# Fitting a nanobody to a tRNA-intron lyase

How does a binder grip a surface that mixes aromatic rings, charged side chains and exposed backbone? Rings favor nonpolar cover, while polar groups need partners to replace the water they lose. This site on a tRNA-intron lyase from Pleistophoridae poses both problems.

Target sequence: MNHQKKLIRIKSYLTAAGYEISDGIKYGTDLLIYTHDKNKVHAKYACLAYDKQSYLSVVAVQRVVNGAGKILIFGDVKDDEVVFWRVERLSKRNEGDRMSGDNGG

Starting nanobody: QVQLQESGGGLVQAGGSLRLSCKASGINVRYMQLTWYRQAPGKERELVALIEPLIPNSTVDSVKGRFTISRDNVQNTVYLEMNNLKPEDTAVYYCNAGRARGRGSYWGQGTQVTVSS

A model of the two together, with the target as the first chain:
Amino acid sequence: MNHQKKLIRIKSYLTAAGYEISDGIKYGTDLLIYTHDKNKVHAKYACLAYDKQSYLSVVAVQRVVNGAGKILIFGDVKDDEVVFWRVERLSKRNEGDRMSGDNGG
Amino acid sequence: QVQLQESGGGLVQAGGSLRLSCKASGINVRYMQLTWYRQAPGKERELVALIEPLIPNSTVDSVKGRFTISRDNVQNTVYLEMNNLKPEDTAVYYCNAGRARGRGSYWGQGTQVTVSS
Repeated sequence: MNHQKKLIRIKSYLTAAGYEISDGIKYGTDLLIYTHDKNKVHAKYACLAYDKQSYLSVVAVQRVVNGAGKILIFGDVKDDEVVFWRVERLSKRNEGDRMSGDNGG
Repeated sequence: QVQLQESGGGLVQAGGSLRLSCKASGINVRYMQLTWYRQAPGKERELVALIEPLIPNSTVDSVKGRFTISRDNVQNTVYLEMNNLKPEDTAVYYCNAGRARGRGSYWGQGTQVTVSS
């Protein structure tokens, strides 16, 4: 399933579950998700539709999202169900990452 | 019209197990925040276990490792699997279903769980 089709499915799910959503491009994500009325609060989550993003790109987005006081999550479609998971604390670079040829960052 | 119907309560010896069910109609559990609460005589109703759409299921510390909340989206039912039951788990157990952004919720009638020593 391509990224746009996943995003449509994720938006449909979130709307049906009663969340408000908006564009997350300011934070490098697809969506912002509000757990209260968006006119009264900041968004709690920033969501990326999962598309095998690189480790380094996720670390960069996580810093921006966490710096804005938001939680970064992925959304995906598995077996025709929308699923989400929180991006756990990712280290900037791992010293054990020496098997990769481009660990220079 | 929304209805939540709890079942599976009863009398059980300490160390035993029960599985509570909450059958929903008029709503889809797939989209709901789903919670089990319990209330012992003379005590306030307390949260036991929770499913939210965006995060993994959770339980309170006092029942962690003993109770598991789950749902079946096809059967439109939420479960509380209770293992290693203790007398202090004796209470009426209530199912609750709510939507995101705190716009009201629905309660079941409750099911009695009694754990004898």

All structures and binding effects here are computed, not measured. Numbering is sequential along each chain, with no antibody scheme. Mutations are always in the nanobody, whose binding loops are CDR1 (including positions 30 and 31), CDR2 (52 to 57) and CDR3 (99 to 102). Each mutant is compared with the parent sequence, the best design so far.

## Phe56 and Asn101

Is a mutant with phenylalanine in place of Pro56 and asparagine in place of Arg101 worth pursuing? No, it is predicted to bind worse. Arg101 forms a salt bridge with target Glu20 and a hydrogen bond to the target's Gly18 backbone; asparagine keeps neither. The binder shifts, and Phe56 only grazes target Phe84 and Asn103.

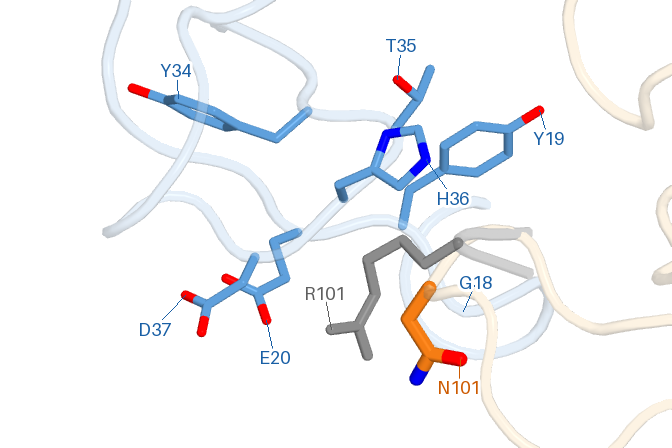
Asparagine in place of Arg101 near target Gly18, Glu20 and Thr35, with the old side chain gray, the new orange and target residues blue. Each close-up shows one of several predicted models, with close polar atoms joined by dashes; some don't hold up in repeat predictions, and the text doesn't count them.

## Phe56 and Pro100

Imagine phenylalanine in place of Pro56 and proline in place of Ala100. How would affinity compare? It is predicted to be far lower. Pro56 has no steady contact to lose, while Ala100 shares a backbone hydrogen bond with target Ala17. No reliable pose emerges, leaving the cause open.

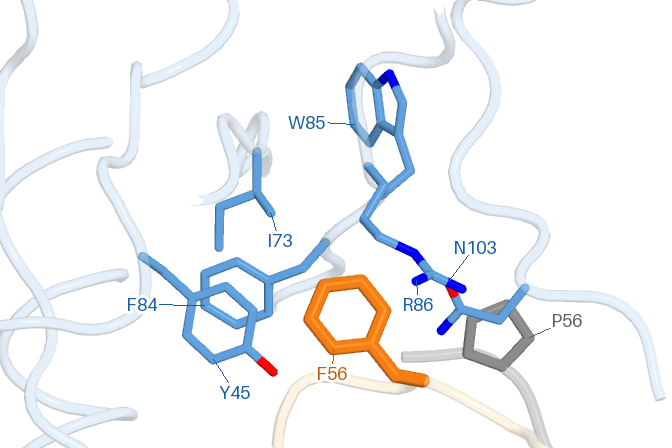
Phenylalanine in place of Pro56, with target Tyr45, Phe84 and Trp85.

## Lys30 and Trp31

True or false: lysine in place of Arg30, with tryptophan in place of Tyr31, boosts affinity. False; predicted affinity falls sharply. The parent's Arg30 pairs with target Glu81, and Tyr31 lies against the target helix at Tyr13, Ala16 and Ala17. A larger ring may fit poorly there, but the mutant's placement is uncertain.

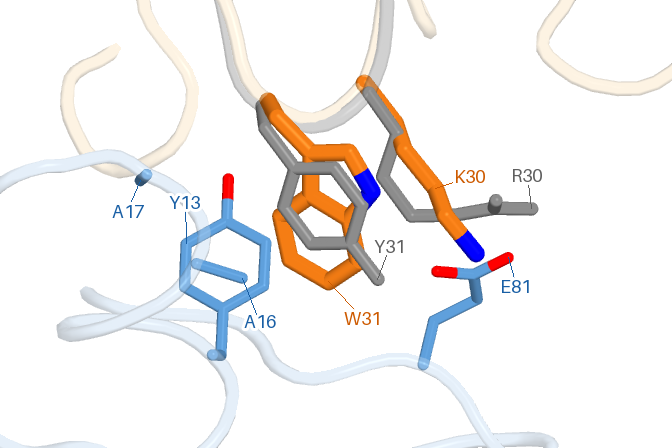
Lys30 and Trp31 overlaid on the parent's pose, near target Tyr13, Ala16 and Glu81.

## Gly55 and Phe56

Does glycine in place of Ile55, with phenylalanine in place of Pro56, make a poorer binder? No, a better one is predicted, and it becomes the parent sequence. Ile55 only brushed target Tyr45. In a shifted pose, Phe56 now rests on target Tyr45, Ile73, Phe84, Trp85 and Arg86, while binder Glu52 gains a salt bridge to target Lys44 and a hydrogen bond to target Tyr45. Flexible glycine may let the ring reach this largely nonpolar patch.

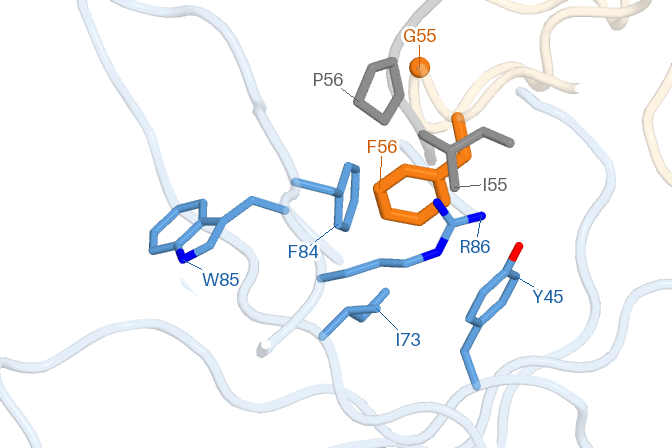
Gly55 and Phe56 beside target Tyr45, Ile73, Phe84, Trp85 and Arg86.

## Arg31 and Asp54

Do arginine in place of Tyr31 and aspartate in place of Leu54 cost us anything? Yes, much of the predicted binding is lost, with no dependable pose. Leu54 nestles among target Tyr19, Tyr45 and Phe84, where burying a charge is probably costly. Tyr31's ring leaves the helix too.

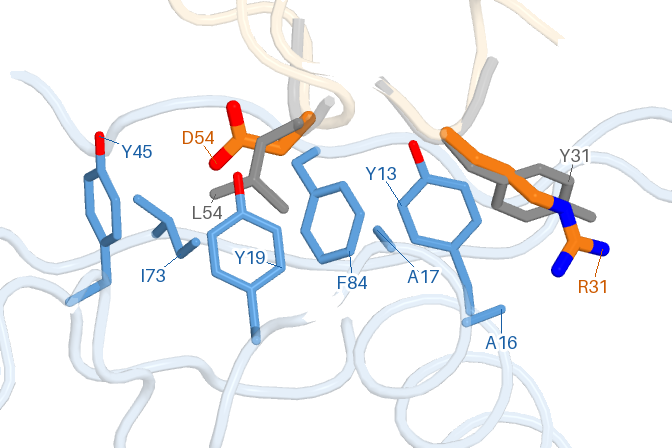
Arg31 and Asp54 overlaid on the parent's pose, near target Tyr13, Tyr19 and Phe84.

## Glu31 and Ile53

Would glutamate in place of Tyr31 and isoleucine in place of Pro53 be worth keeping? No, predicted binding declines steeply, and the complex cannot be placed with confidence. Pro53 sits against target Ala17 and Tyr19 and may brace CDR2, while glutamate seems ill suited to Tyr31's nonpolar surroundings.

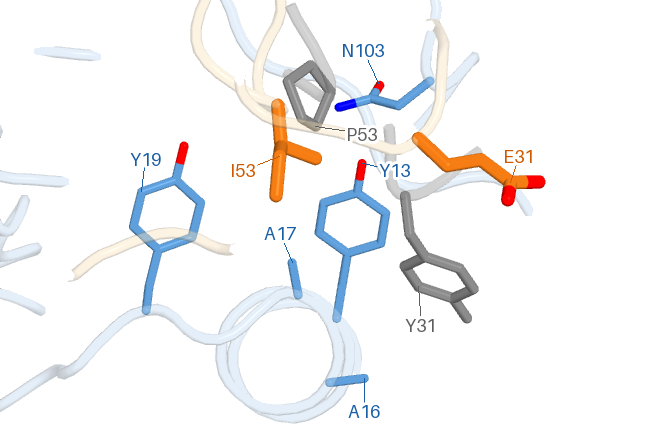
Glu31 and Ile53, with target Tyr13, Ala17 and Tyr19.

## Met30 and Gly52

Is methionine in place of Arg30, with glycine in place of Glu52, worth pursuing? No, it is expected to bind far worse. Met30 keeps the backbone hydrogen bond to target Tyr13 but cannot pair with target Glu81. Glycine gives up the bonds to target Lys44 and Tyr45, and the binder moves. Two salt bridges disappear together, so their shares are unclear.

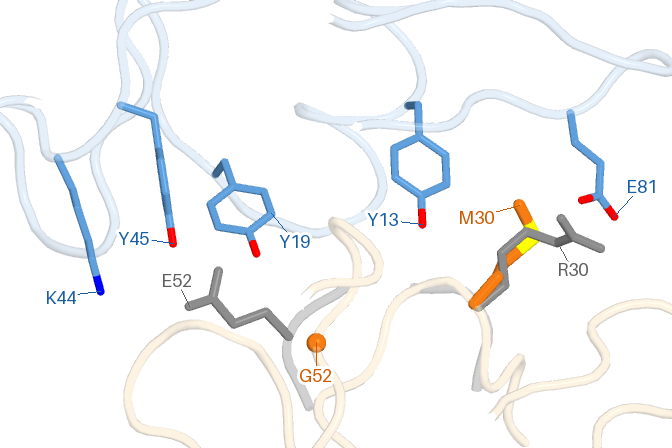
Met30 and Gly52 near target Tyr13, Lys44, Tyr45 and Glu81.

## Phe54 and Lys101

Picture phenylalanine in place of Leu54 and lysine in place of Arg101. Where does affinity land? Far below the parent's, by prediction, and without a trustworthy pose. Both mutations preserve chemical character, so shape may matter: a rigid ring could crowd the target aromatics surrounding Leu54.

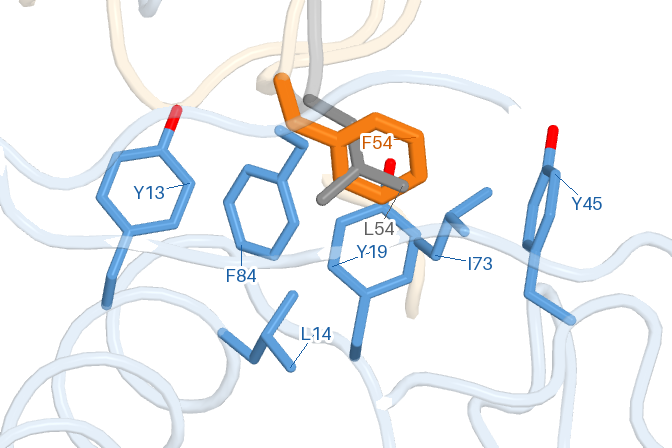
Phenylalanine in place of Leu54, with target Tyr19, Tyr45 and Phe84.

## Ser30 and Tyr99

True or false: serine in place of Arg30, with tyrosine in place of Arg99, raises affinity. False; predicted affinity stays about level, and the parent stands. Ser30 retains the backbone bond to target Tyr13 without the Glu81 salt bridge. Tyr99 skims target Ala16, losing arginine's hydrogen bond to its backbone. Both lost interactions appear dispensable.

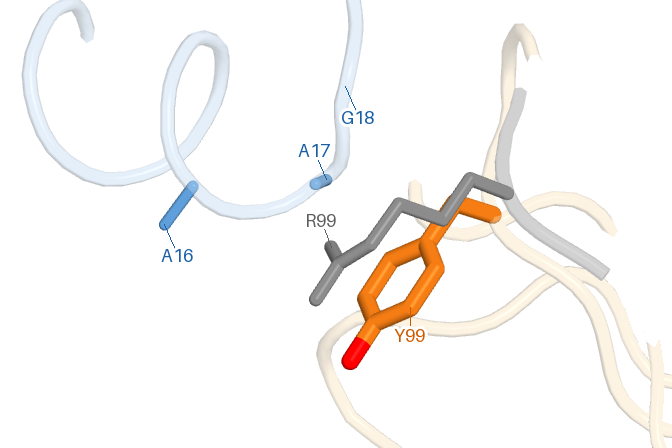
Tyrosine in place of Arg99 beside target Ala16, Ala17 and Gly18.

## Ile31 and Val56

Is a mutant with isoleucine in place of Tyr31 and valine in place of Phe56 a poorer binder? Yes, far poorer in prediction, with no convincing pose. Smaller branched side chains probably cover less of both the target helix and the patch around target Trp85.

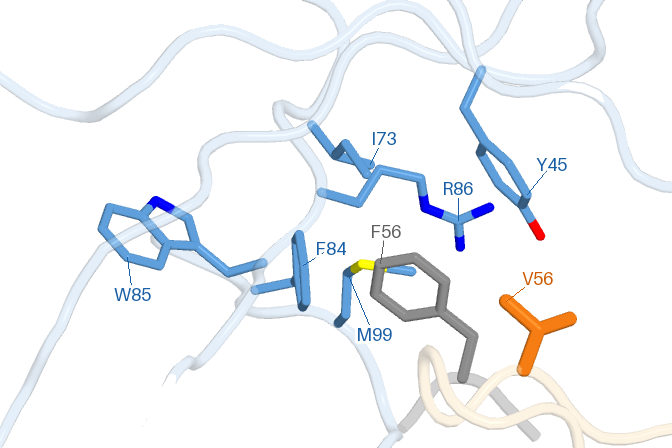
Valine in place of Phe56, with target Tyr45, Phe84 and Trp85.

## Val53 and Met99

Is there a price for valine in place of Pro53 and methionine in place of Arg99? Yes, predicted binding weakens. Valine preserves proline's contacts, but Met99 loses the bond to the target's Ala16 backbone, and binder Arg101 loses its bond to target Gly18. The roughly neutral Ser30 and Tyr99 mutant loses both too, so contacts alone do not explain this decline.

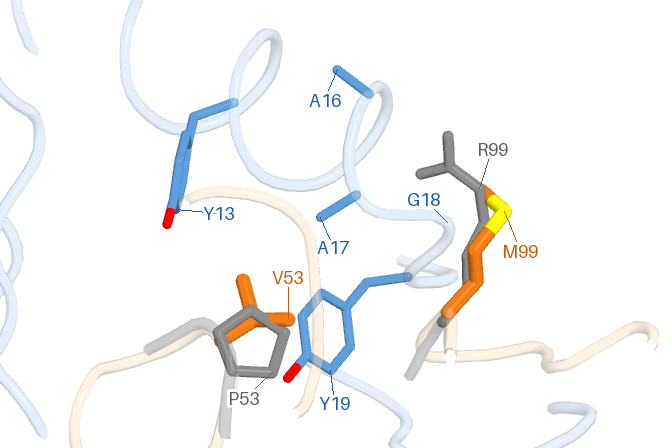
Val53 and Met99 near target Tyr13, Ala16, Ala17 and Tyr19.

## Val31 and Lys101

Should we keep valine in place of Tyr31 and lysine in place of Arg101? No, computed binding declines. Valine touches the same three helix residues, and lysine still pairs with target Glu20, but it no longer rests on target Thr35 and His36. Thinner coverage at either position could be responsible.

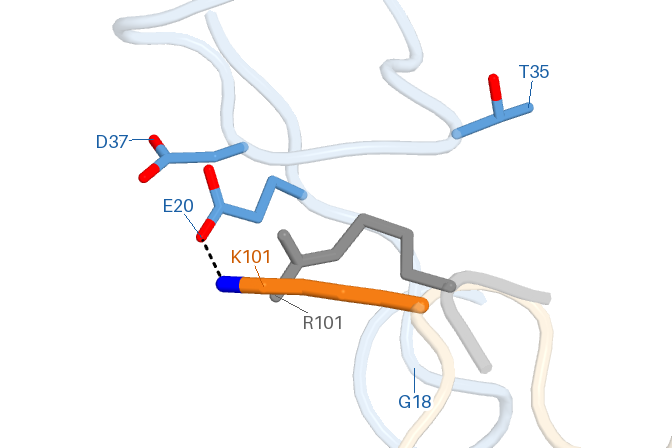
Lysine in place of Arg101 near target Gly18, Glu20 and Thr35, with the parent overlaid on the mutant's pose.

## Asn53 and Leu56

Does asparagine in place of Pro53, with leucine in place of Phe56, merit pursuit? No, it is predicted to bind far worse. Asn53 gains a hydrogen bond to target Tyr19 but loses the backbone bond to target Tyr13. Leu56 merely grazes target Arg86, leaving the aromatic patch. New polar contacts apparently cannot compensate.

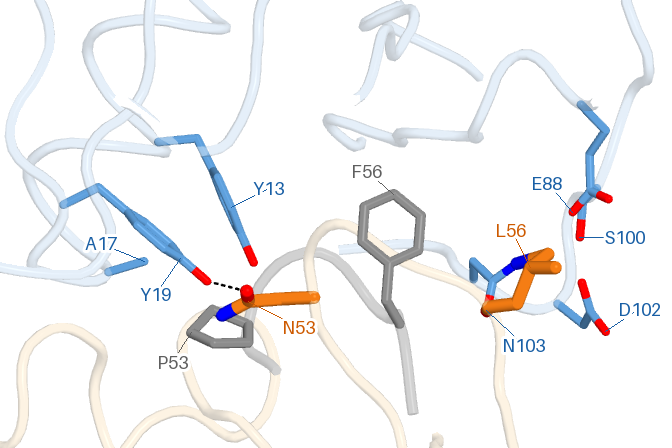
Asn53 and Leu56, with target Tyr13, Ala17 and Tyr19.

## Lys30 and Glu54

Suppose we put lysine in place of Arg30 and glutamate in place of Leu54. How does affinity compare? It is predicted to be much lower, with no reliable pose. Since position 30 can apparently spare its salt bridge, suspicion falls on the carboxylate introduced among target Tyr19, Tyr45 and Phe84.

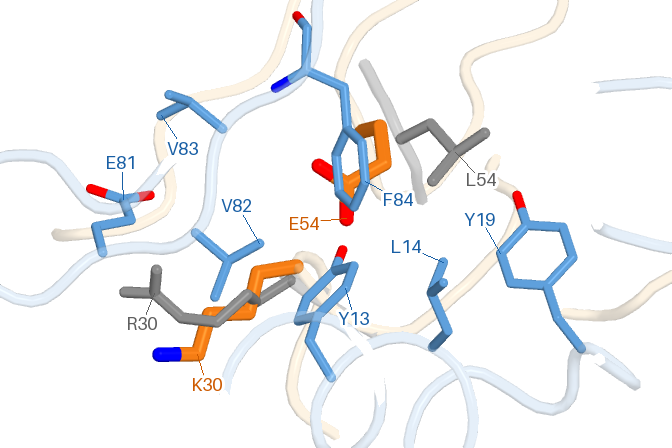
Lys30 and Glu54 overlaid on the parent's pose, near target Tyr13, Tyr19, Glu81 and Phe84.

## Met56 and Ser102

True or false: methionine in place of Phe56, with serine in place of Gly102, boosts affinity. True, predicted affinity rises, and this becomes the parent sequence. Met56 touches fewer residues, chiefly target Tyr45 and Trp85, and position 102 still makes no steady contact. However, binder Glu52 and the Leu54 backbone both gain hydrogen bonds to target Tyr19. A pliable methionine may let CDR2 settle more favorably.

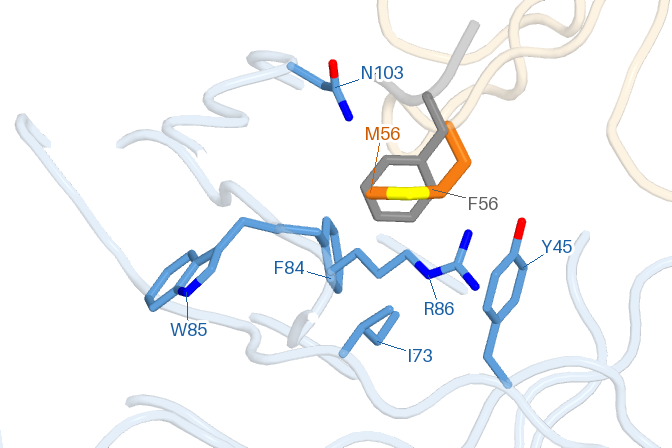
Methionine in place of Phe56 beside target Tyr45, Phe84 and Trp85.

## Pro100 and Asn101

Do proline in place of Ala100 and asparagine in place of Arg101 make a poorer binder? No, the prediction improves, and both join the parent sequence. Pro100 trades a backbone bond to target Ala17 for packing against it, still covering target Gly18 and Tyr19. Asn101 gives up the salt bridge to target Glu20 but bonds to the target's His36 backbone. Each appeared earlier in a losing mutant, so they may depend on each other or on the remodelled CDR2.

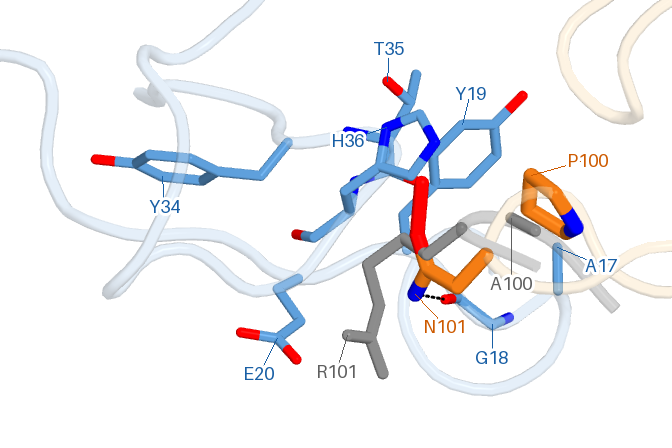
Pro100 and Asn101 beside target Ala17, Gly18, Tyr19, Thr35 and His36.

## Ile52 and Phe56

Do isoleucine in place of Glu52 and phenylalanine in place of Met56 cost anything? Yes, modelled binding drops. The ring regains target Ile73 and Phe84, but isoleucine cannot replace glutamate's bonds to target Tyr19, Lys44 and Tyr45. Binder Leu54 also loses its backbone bond to target Tyr19.

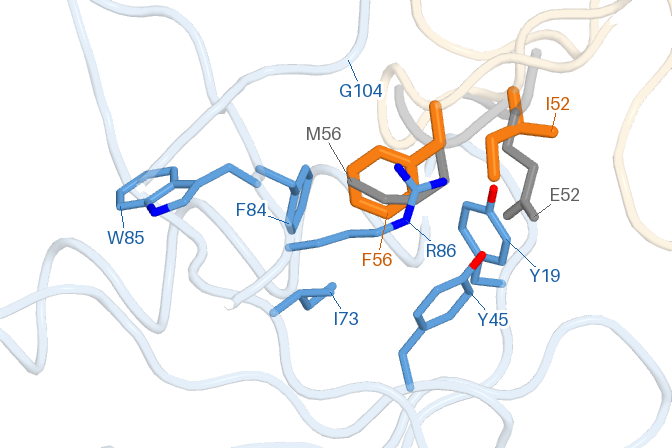
Ile52 and Phe56 near target Tyr19, Tyr45, Phe84 and Trp85.

## Phe56 and Thr57

Would phenylalanine in place of Met56 and threonine in place of Asn57 be worth adopting? No, predicted binding declines. Neither residue at 57 makes steady contact. Phe56 again packs more widely, yet both hydrogen bonds to target Tyr19 vanish, suggesting that the ring covers more surface at the expense of its neighbors' bonds.

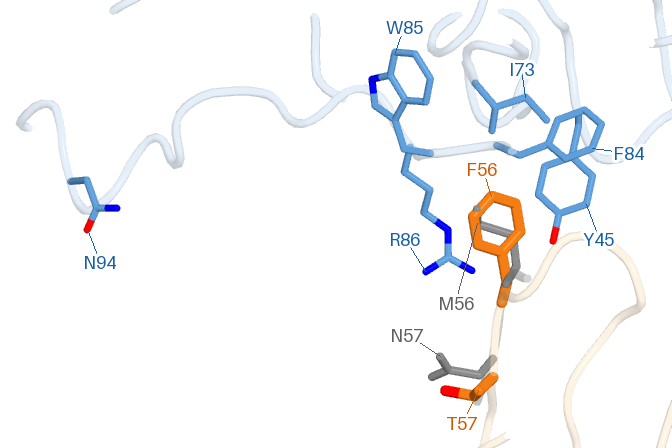
Phe56 and Thr57, with target Tyr45, Ile73, Phe84 and Trp85.

## What this target wants

The best design carries Gly55, Met56, Pro100, Asn101 and Ser102. It is predicted to bind far better than the starting nanobody, with a confidently modelled interface.

Final sequence: QVQLQESGGGLVQAGGSLRLSCKASGINVRYMQLTWYRQAPGKERELVALIEPLGMNSTVDSVKGRFTISRDNVQNTVYLEMNNLKPEDTAVYYCNAGRPNSRGSYWGQGTQVTVSS

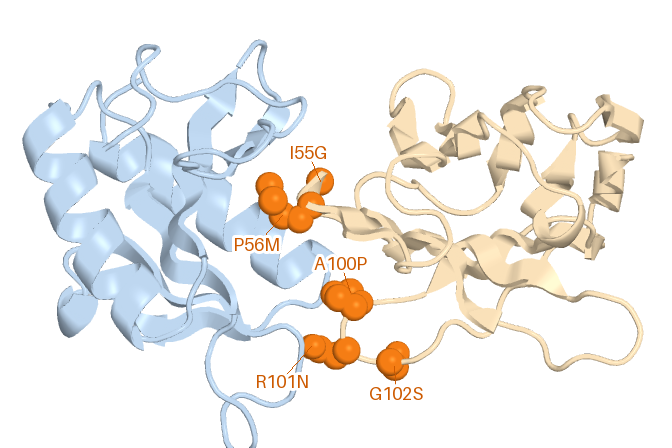
The final complex, with the target pale blue, the binder pale orange and side chains that differ from the start as orange spheres.

The predictions favor an interface centered on CDR2: glutamate at 52 for target Tyr19, Lys44 and Tyr45, proline at 53, leucine at 54 among the target's aromatics, and glycine at 55 beside a long, flexible, nonpolar residue at 56. They also favor Tyr31 on the target helix, and Pro100 paired with Asn101 against the target loops at Gly18 and His36. Positions 30 and 99 appear more forgiving.

Because the mutations come in pairs, individual preferences remain inferences. Still, the predictions argue against acids or a ring at 54, valine or leucine at 56, replacing Tyr31, Glu52 or Pro53, and extra packing that sacrifices the hydrogen bonds to target Tyr19.